# Engineering a Nanobody Against a Helical Site on a Wallemia Protein

The target is a ubiquitin-like domain-containing protein from the fungus Wallemia, and the sequence used here may represent just one of its domains.

Target sequence: MVLNINKKINFNYKASNIQIPFNNSSQPLYQLLEKLSTQLSIPQDQFKLIYKGLVIRDSSRSLDDLKISNNSTIMVLVNHSQNIDKQQQLVNTIENILNNNVLPLQPQLEQFESSPTEQSKLVLQELLLQSILKLDSIILPSEFNQARDVRKHSIKTTQSFLDRLDNVSQLK

Starting nanobody: QLQLVESGGGLVQAGGSMRLSCAASRNINYYIVGWHRQAPGKQRELVAKIAYTVTSYADSVKGRFTISRDNTKNTVYLQMNSLKVEDTAVYYCAAKLYYEDEPYWGQGTQVTVSS

Modelled complex:
């Protein structure tokens, strides 16, 4: 018969205490971090671990080597807000292009529609196409769905201004 | 769908020039068309792109490469001057509608710059 003694490490994340069991204090810490990462749905490379007031920088070290034992408490800080900030920064960049470079052309476009000239068409077309290339050049990670949607709508708005230029030129 | 065919690649000595062509199967007036390249063991990188008459270039090729288009032939060109050994790569033509995220790709053309 084998005694079934369940040892655990306490990970404090925000207001939560997450207990991760272990059987072998010779194991590297990253094996516990893999379980923590799964439970939190957060990649473990985003974890900053604080134990006894010190940052743990090498999770390949064993629990023994780190002096981590049953019921030890490790504080977990996560860069979760930086990923939210990164998407919001990209959304803001896209919206600034739309609001500063595209939408202010509305009055000039209306004046062109009332009194079209070739020179005003060429100026408006260049400015709108520069905005298209600027929007296209923003690199968006595949998981940043909000930023991709905002860019798509901004490009469609810019394209609608280009379509208005083309429609007037055809009617001339 | 839109089909893209690259041509003009081959072997050239360093300091030489070469022109790549990308022929599109239909009118590309509302497309962003670009050239990308991929050296062995490296990720594909943007070289140049064009929307109608407006162009943009990677810093590594500014002043040496020129992208242009001929709307009557539905063709985009990449004029490459002052070629360096590090310009050796497979060059891909890519085209997308302004509001689409994913481009259509050509099959690529090899450019080899020898010293």
């Amino acid at each position: 018969m084998v005694l079934n003694i369940n040892k655990k490490i306490n990970f404090n994340y925000k207001a939560s205490n997450i207990q991760i069991p272990f059987n072998n204090s010779s194991q590297p810490l990253y094996q516990l971090l893999e379980k923590l990462s799964t439970q939190l749905s957060i990649p473990q490379d985003q974890f900053k671990l604080i134990y006894k007031g010190l940052v743990i920088r090498d999770s390949s070290r064993s629990l023994d080597d780190l002096k981590i034992s049953n019921n030890s408490t490790i504080m977990v800080l996560v860069n979760h807000s930086q990923n939210i900030d990164k998407q919001q920064q990209l959304v803001n960049t896209i919206e600034n292009i739309l609001n500063n470079n595209v939408l202010p052309l509305q009055p000039q476009l209306e004046q062109f529609e009332s009194s079209p000239t070739e020179q005003s068409k060429l100026v408006l077309q260049e400015l709108l196409l520069q905005s298209i290339l600027k929007l296209d050049s923003i690199i968006l990670p595949s998981e940043f769905n909000q930023a991709r949607d905002v860019r798509k709508h901004s490009i469609k708005t810019t394209q609608s201004f280009l379509d208005r230029l083309d429609n007037v030129s055809q009617l001339k | 769908q839109l089909q893209l065919v690259e041509s003009g690649g081959g072997l050239v000595q360093a300091g030489g020039s070469m022109r790549l062509s990308c022929a599109a199967s239909r009118n590309i007036n509302y497309y962003i068309v670009g050239w990308h390249r991929q050296a062995p063991g490296k990720q594909r990188e943007l070289v140049a792109k064009i929307a109608y008459t407006v162009t943009s270039y990677a810093d590594s090729v500014k002043g040496r490469f020129t992208i242009s288009r001929d709307n009557t032939k539905n063709t985009v060109y990449l004029q490459m001057n002052s070629l360096k050994v590090e310009d050796t790569a497979v060059y891909y033509c890519a085209a997308k509608l302004y509001y689409e995220d994913e481009p259509y790709w050509g099959q690529g053309t090899q450019v080899t710059v020898s010293s």

The site is helical. Target residues Leu129, Ile132, Leu133, Ile155 and Leu162 supply hydrophobic surface, Arg148 and Arg151 form a basic patch, and Asp136, Asp163 and Asp166 carry negative charge. The nanobody meets this site with its three binding loops, CDR1, CDR2 and CDR3. Numbering runs sequentially along each chain and follows no antibody scheme.

All structures and outcomes described here come from prediction, and no affinity has been measured. Each trial edits the parent sequence, meaning the best design so far, and is compared with it.

## CDR3 and the basic patch

Trial 1 makes the edit Asp101→Glu in CDR3, where the aspartate forms salt bridges with target Arg148 and Arg151. Computed binding goes up, and Glu101 enters the parent sequence. Glutamate bridges to the same arginines, so the contacts alone do not explain the gain. Its extra methylene group may let the carboxylate reach them more comfortably.

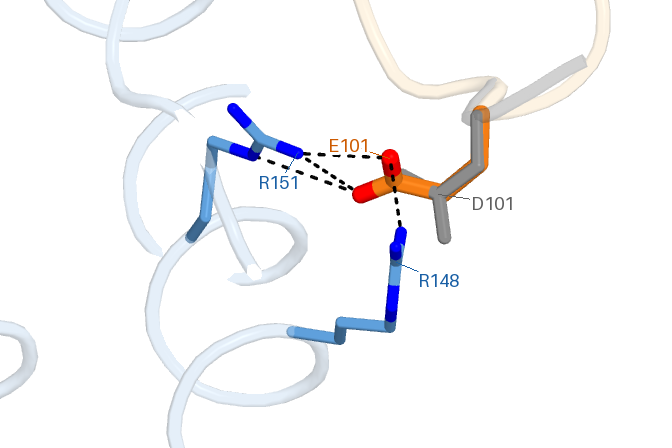
Asp101→Glu beside target Arg148 and Arg151, with the old side chain in gray, the new one in orange and target residues in blue. Each close-up shows one of several predicted models, with close polar atoms joined by dashes; the text goes by what most predictions agree on, which may be fewer bonds.

Trial 2 tests Tyr99→Pro in the same loop, replacing a ring that rests against target Ile155 and Lys156. Computed binding goes down sharply, and Tyr99 stays. The variant has no reliably predicted binding position, so its contacts are unknown. Proline offers less packing surface and restricts the backbone, and either change could be responsible.

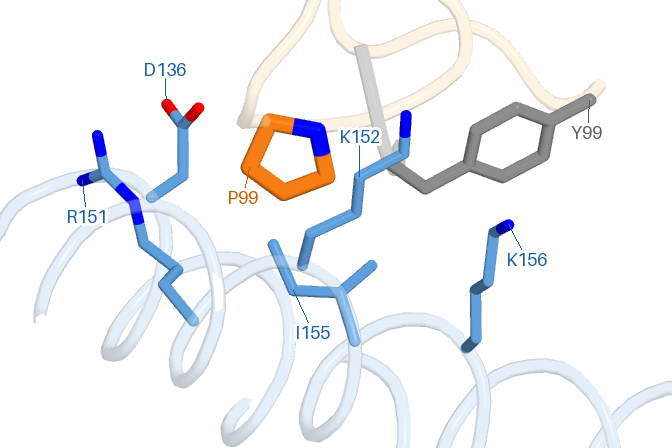
Tyr99→Pro overlaid on the parent pose, near target Lys152, Ile155 and Lys156.

## Around the target's Ile132 and Asp136, and the neighboring arginines

In trial 3 the edit is Lys49→Arg. This CDR2 lysine lies against target Leu133, forms a salt bridge with Asp136 and donates a hydrogen bond to Ser137. The result is a large drop in computed binding, so the parent sequence keeps lysine. No dependable complex emerges for the variant. Since the charge is preserved, the likely problem is that arginine's longer, broader end fits poorly among these partners.

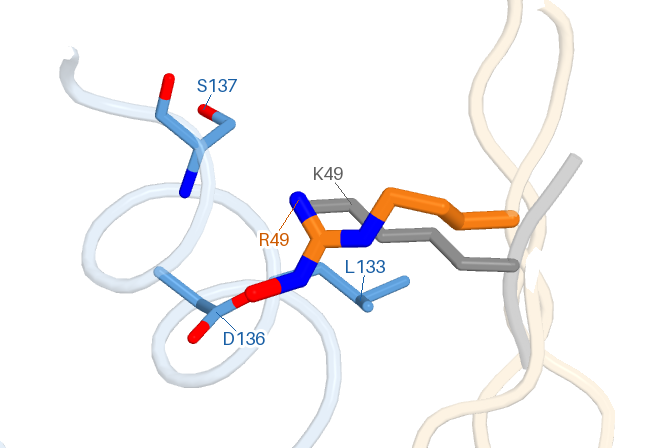
Lys49→Arg with target Leu133, Asp136 and Ser137.

Trial 4 introduces Tyr98→Arg in CDR3. In the parent sequence, this tyrosine contacts target Leu129, Ile132, Gln159 and Leu162. Computed binding falls steeply, and the edit is discarded. The prediction cannot place the variant with confidence, but a flexible, charged side chain is plausibly a poor substitute for a flat ring on this largely nonpolar surface.

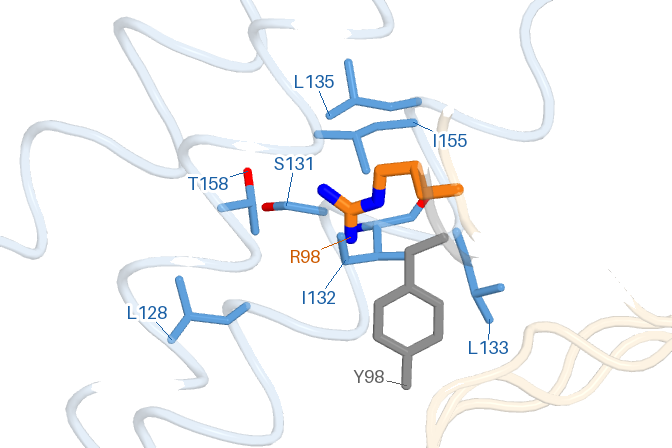
Tyr98→Arg overlaid on the parent pose, among target residues including Ile132, Leu135 and Ile155.

Trial 5, Glu101→Arg, reverses the charge of the binder residue paired with target Arg148 and Arg151. Computed binding goes down by a wide margin, leaving Glu101 in place. The bound arrangement is uncertain, although electrostatics suggests a cause: the edit removes the acid and would bring a positive charge toward an already positive patch.

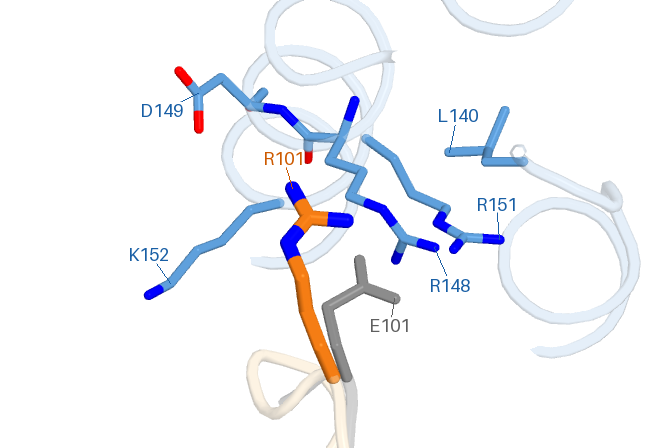
Glu101→Arg overlaid on the parent pose, near target Arg148, Arg151 and Lys152.

With Tyr98→Gly, trial 6 removes the side chain that lies against target Leu129, Ile132, Gln159 and Leu162. This sends computed binding far down, and the parent sequence is unchanged. No trustworthy pose is found. Glycine would leave that surface uncovered and may also loosen CDR3, making the loop more costly to hold in one shape.

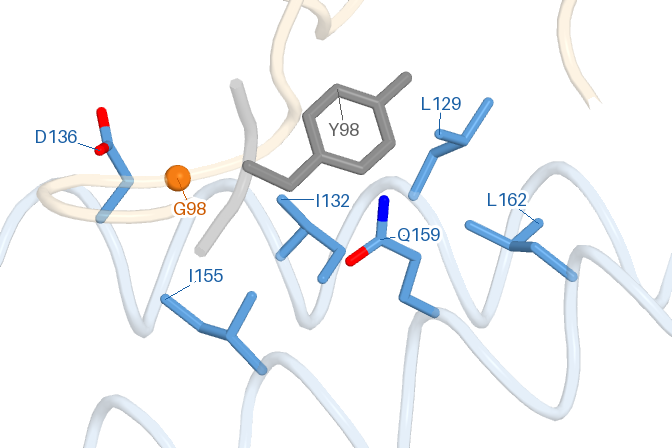
Tyr98→Gly with target residues including Leu129, Ile132, Gln159 and Leu162.

Trial 7 tries Tyr98→Val, offering a small hydrophobic group to the same target residues. Computed binding drops heavily, so tyrosine is retained. The variant's contacts cannot be assigned reliably. Nonpolar character alone seems insufficient, perhaps because short, branched valine cannot span the surface that the ring covers.

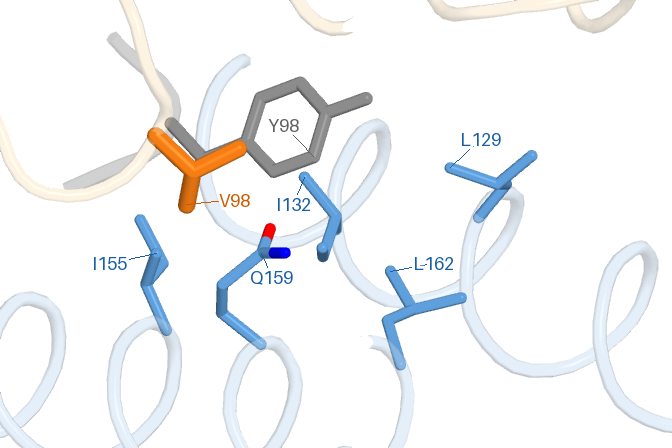
Tyr98→Val with target Leu129, Ile132, Ile155, Gln159 and Leu162.

In trial 8, Glu101→Leu exchanges the acidic partner of target Arg148 and Arg151 for a neutral side chain of roughly similar size. There is a large fall in computed binding, and glutamate stays. The complex is again poorly defined. Leucine adds no charge repulsion, so this result and trial 5 together suggest that the salt bridges themselves matter.

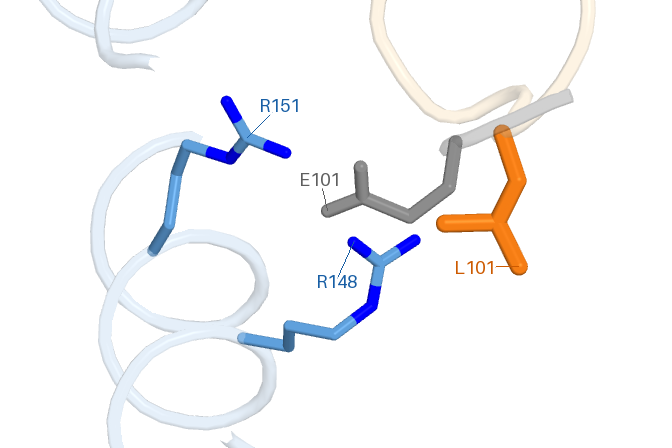
Glu101→Leu beside target Arg148 and Arg151.

Trial 9 makes the edit Tyr98→Ser, keeping a hydroxyl group but removing the ring beside target Leu129, Ile132, Gln159 and Leu162. Computed binding goes down markedly, and the edit is dropped. The prediction settles on no clear binding mode. Serine holds its hydroxyl close to the backbone and probably reproduces neither the reach nor the packing of tyrosine.

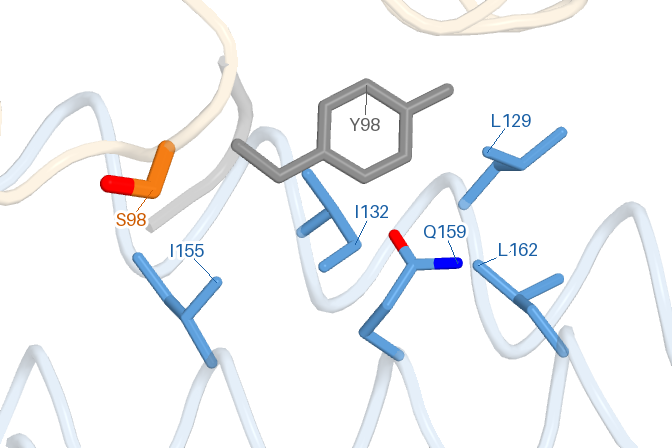
Tyr98→Ser overlaid on the parent pose, with target Leu129, Ile132, Gln159 and Leu162.

## Along the helix from Leu129 to Asp136

Trial 10 turns to CDR2 with Val54→Tyr. The valine nestles against target Leu129, Gln130 and Leu133. Computed binding ends up far below that of the parent sequence, which keeps Val54. Without a credible pose the cause is uncertain, but a large aromatic ring may not fit where the loop approaches the helix.

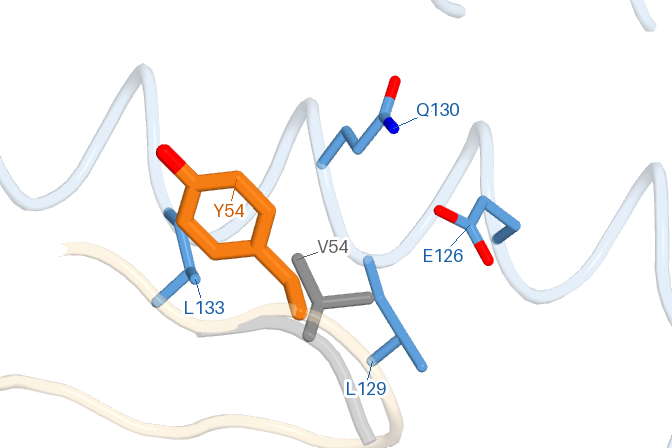
Val54→Tyr overlaid on the parent pose, with target Glu126, Leu129, Gln130 and Leu133.

Trial 11, Val54→Thr, swaps a methyl group for a hydroxyl in that same contact with target Leu129, Gln130 and Leu133. Computed binding goes down sharply, and valine remains. This variant also lacks a dependable placement. Threonine has nearly the shape of valine, so polarity is the likely difficulty: a hydroxyl buried against leucines gives up water without gaining a hydrogen-bond partner.

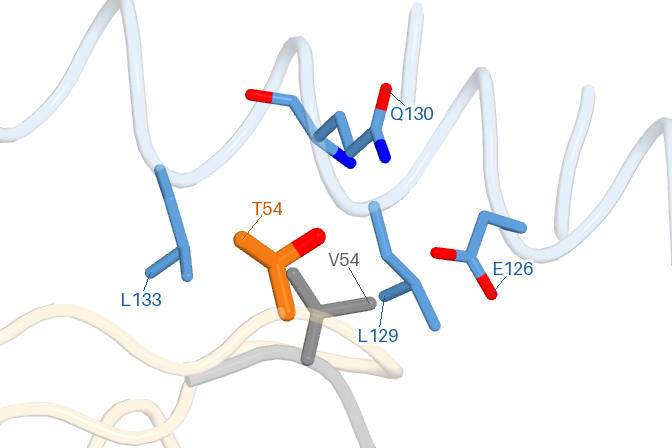
Val54→Thr overlaid on the parent pose, with target Glu126, Leu129, Gln130 and Leu133.

The edit in trial 12 is Lys96→Tyr, at a CDR3 lysine that shares target Asp136 with the binder's Lys49. A steep decline in computed binding follows, and Lys96 is kept. No new contacts can be stated with confidence. Neutral tyrosine cannot replace the salt bridge, and its bulk may add to the penalty.

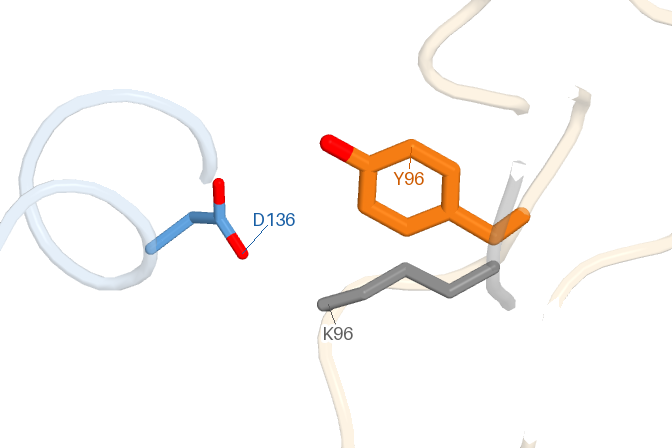
Lys96→Tyr beside target Asp136.

## The acidic patch and adjoining hydrophobic surface

Trial 13 places Tyr30→Arg in CDR1. The tyrosine touches target Gln159 in the starting model, but in the current parent sequence it forms a hydrogen bond with Asp166. Computed binding goes up, and Arg30 is carried forward. The arginine makes salt bridges with target Asp163 and Asp166. A long, positive side chain probably complements these neighboring acids better than a neutral hydroxyl does.

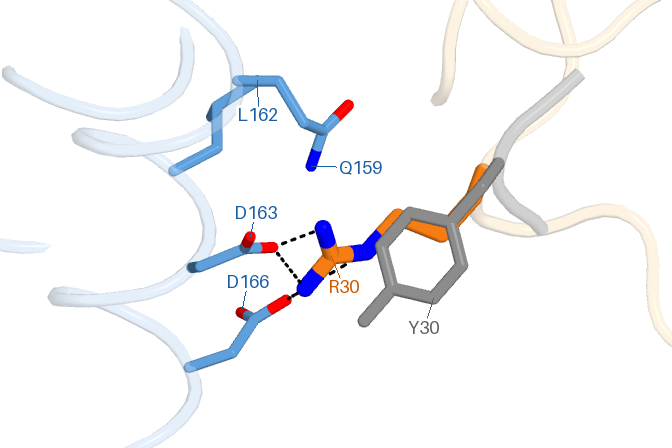
Tyr30→Arg with target Gln159, Leu162, Asp163 and Asp166.

Trial 14 enlarges a CDR3 ring through Tyr98→Trp. At this stage the tyrosine contacts target Leu129, Ile132 and Gln159. Computed binding falls a long way, so the edit is set aside. Tryptophan keeps those contacts and adds target Leu162, while the binder's Val54 loses contact with target Glu126. The larger ring may shift the nanobody on the helices, which would explain why touching more of the target brings no benefit.

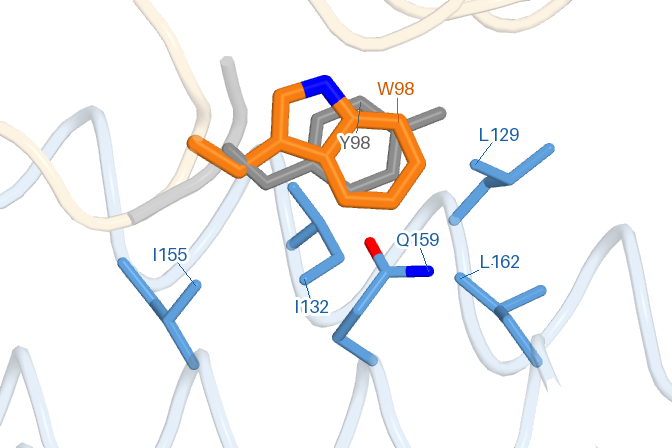
Tyr98→Trp with target Leu129, Ile132, Ile155, Gln159 and Leu162.

In trial 15, Tyr52→Arg replaces a CDR2 ring that leans on target Gln125 and Leu129. Computed binding goes up greatly, and Arg52 joins the parent sequence. The arginine hydrogen-bonds to target Gln125, lies along Leu129 and Leu162, and forms a salt bridge with Asp166. Elsewhere, the binder's Tyr99 gains contact with target Gln159, and its Arg30 gives up Asp166 while keeping Asp163. Arginine likely suits this position because its hydrocarbon stem can cover the leucines while its charged tip reaches polar partners.

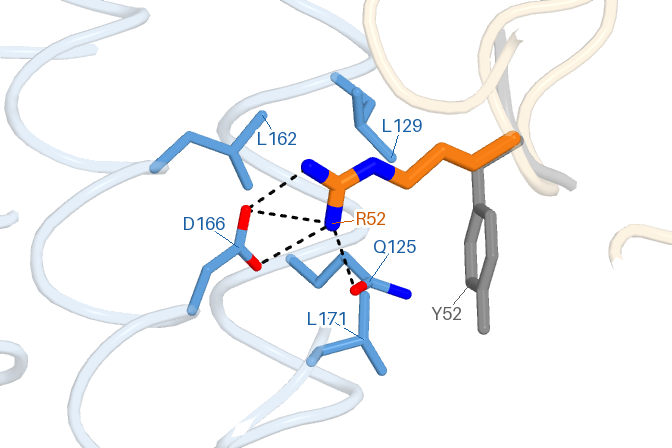
Tyr52→Arg with target residues including Gln125, Leu129, Leu162 and Asp166.

Trial 16 tests Tyr98→Leu, with the tyrosine now resting on target Ile132 and Gln159. Computed binding goes down substantially, and Tyr98 stays. Leucine touches the same residues, but other binder contacts disappear: Ile32 leaves target Ile132, Arg52 loses its hydrogen bond to target Gln125, and Tyr99 leaves target Lys152. Together with the other edits at position 98, this suggests that tyrosine's particular size and shape help seat all three loops.

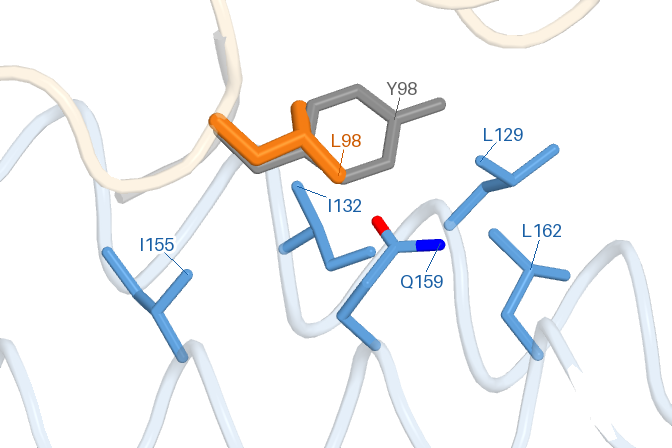
Tyr98→Leu with target Leu129, Ile132, Ile155, Gln159 and Leu162.

Trial 17 makes the edit Ala51→Val in CDR2, where the alanine methyl group meets target Leu133. The change brings computed binding down steeply, and the parent sequence retains alanine. Valine reaches both Leu129 and Leu133 on the target. However, the binder's Ile32 loses target Leu133, and its Arg52 loses both the hydrogen bond to target Gln125 and the contact with Leu162. The added bulk probably props neighboring side chains away from their partners.

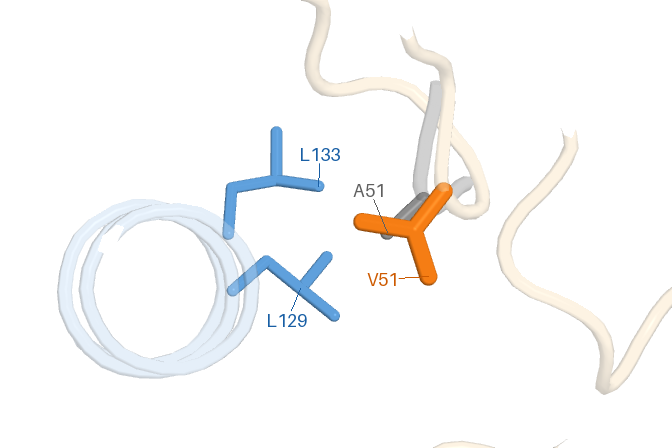
Ala51→Val beside target Leu129 and Leu133.

## The interface as a whole

The best design is the one from trial 15, carrying Tyr30→Arg/Tyr52→Arg/Asp101→Glu. Its computed binding is far above that of the starting nanobody, and its interface is predicted with confidence.

Final nanobody: QLQLVESGGGLVQAGGSMRLSCAASRNINRYIVGWHRQAPGKQRELVAKIARTVTSYADSVKGRFTISRDNTKNTVYLQMNSLKVEDTAVYYCAAKLYYEEEPYWGQGTQVTVSS

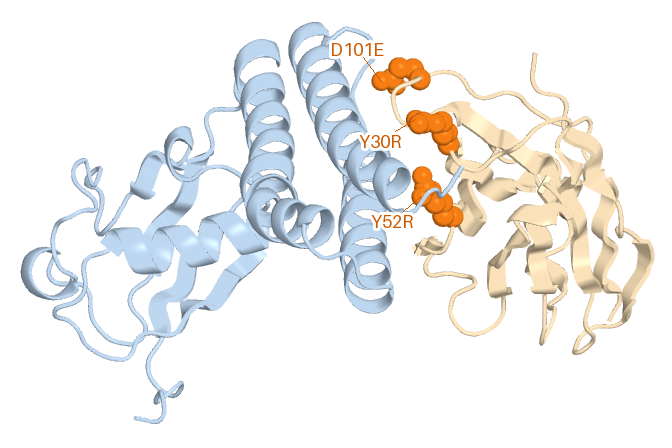
The final complex, with the target in pale blue, the binder in pale orange and the side chains from Tyr30→Arg/Tyr52→Arg/Asp101→Glu as orange spheres.

The predictions favor a binder that matches the charged regions of this site. Arg30 pairs with target Asp163, while Arg52 crosses target Leu129 and Leu162 and pairs with Asp166. Lysines at binder positions 49 and 96 engage target Asp136. Position 101 calls for an acid, preferably glutamate, opposite target Arg148 and Arg151.

On the hydrophobic surface, the predictions favor a close fit: small alanine at binder position 51, compact nonpolar valine at 54, and tyrosines at 98 and 99. The binder's Ile32 also contacts target Ile132, Leu133 and Asp136, although no trial tests it.

The changes to avoid, as modelled, are added bulk at 51 or 54, polarity at 54, proline at 99, loss of charge at 96 or 101, and replacement of Tyr98. Even the conservative Lys49→Arg is strongly disfavored, which suggests that this target selects for side-chain shape as well as charge.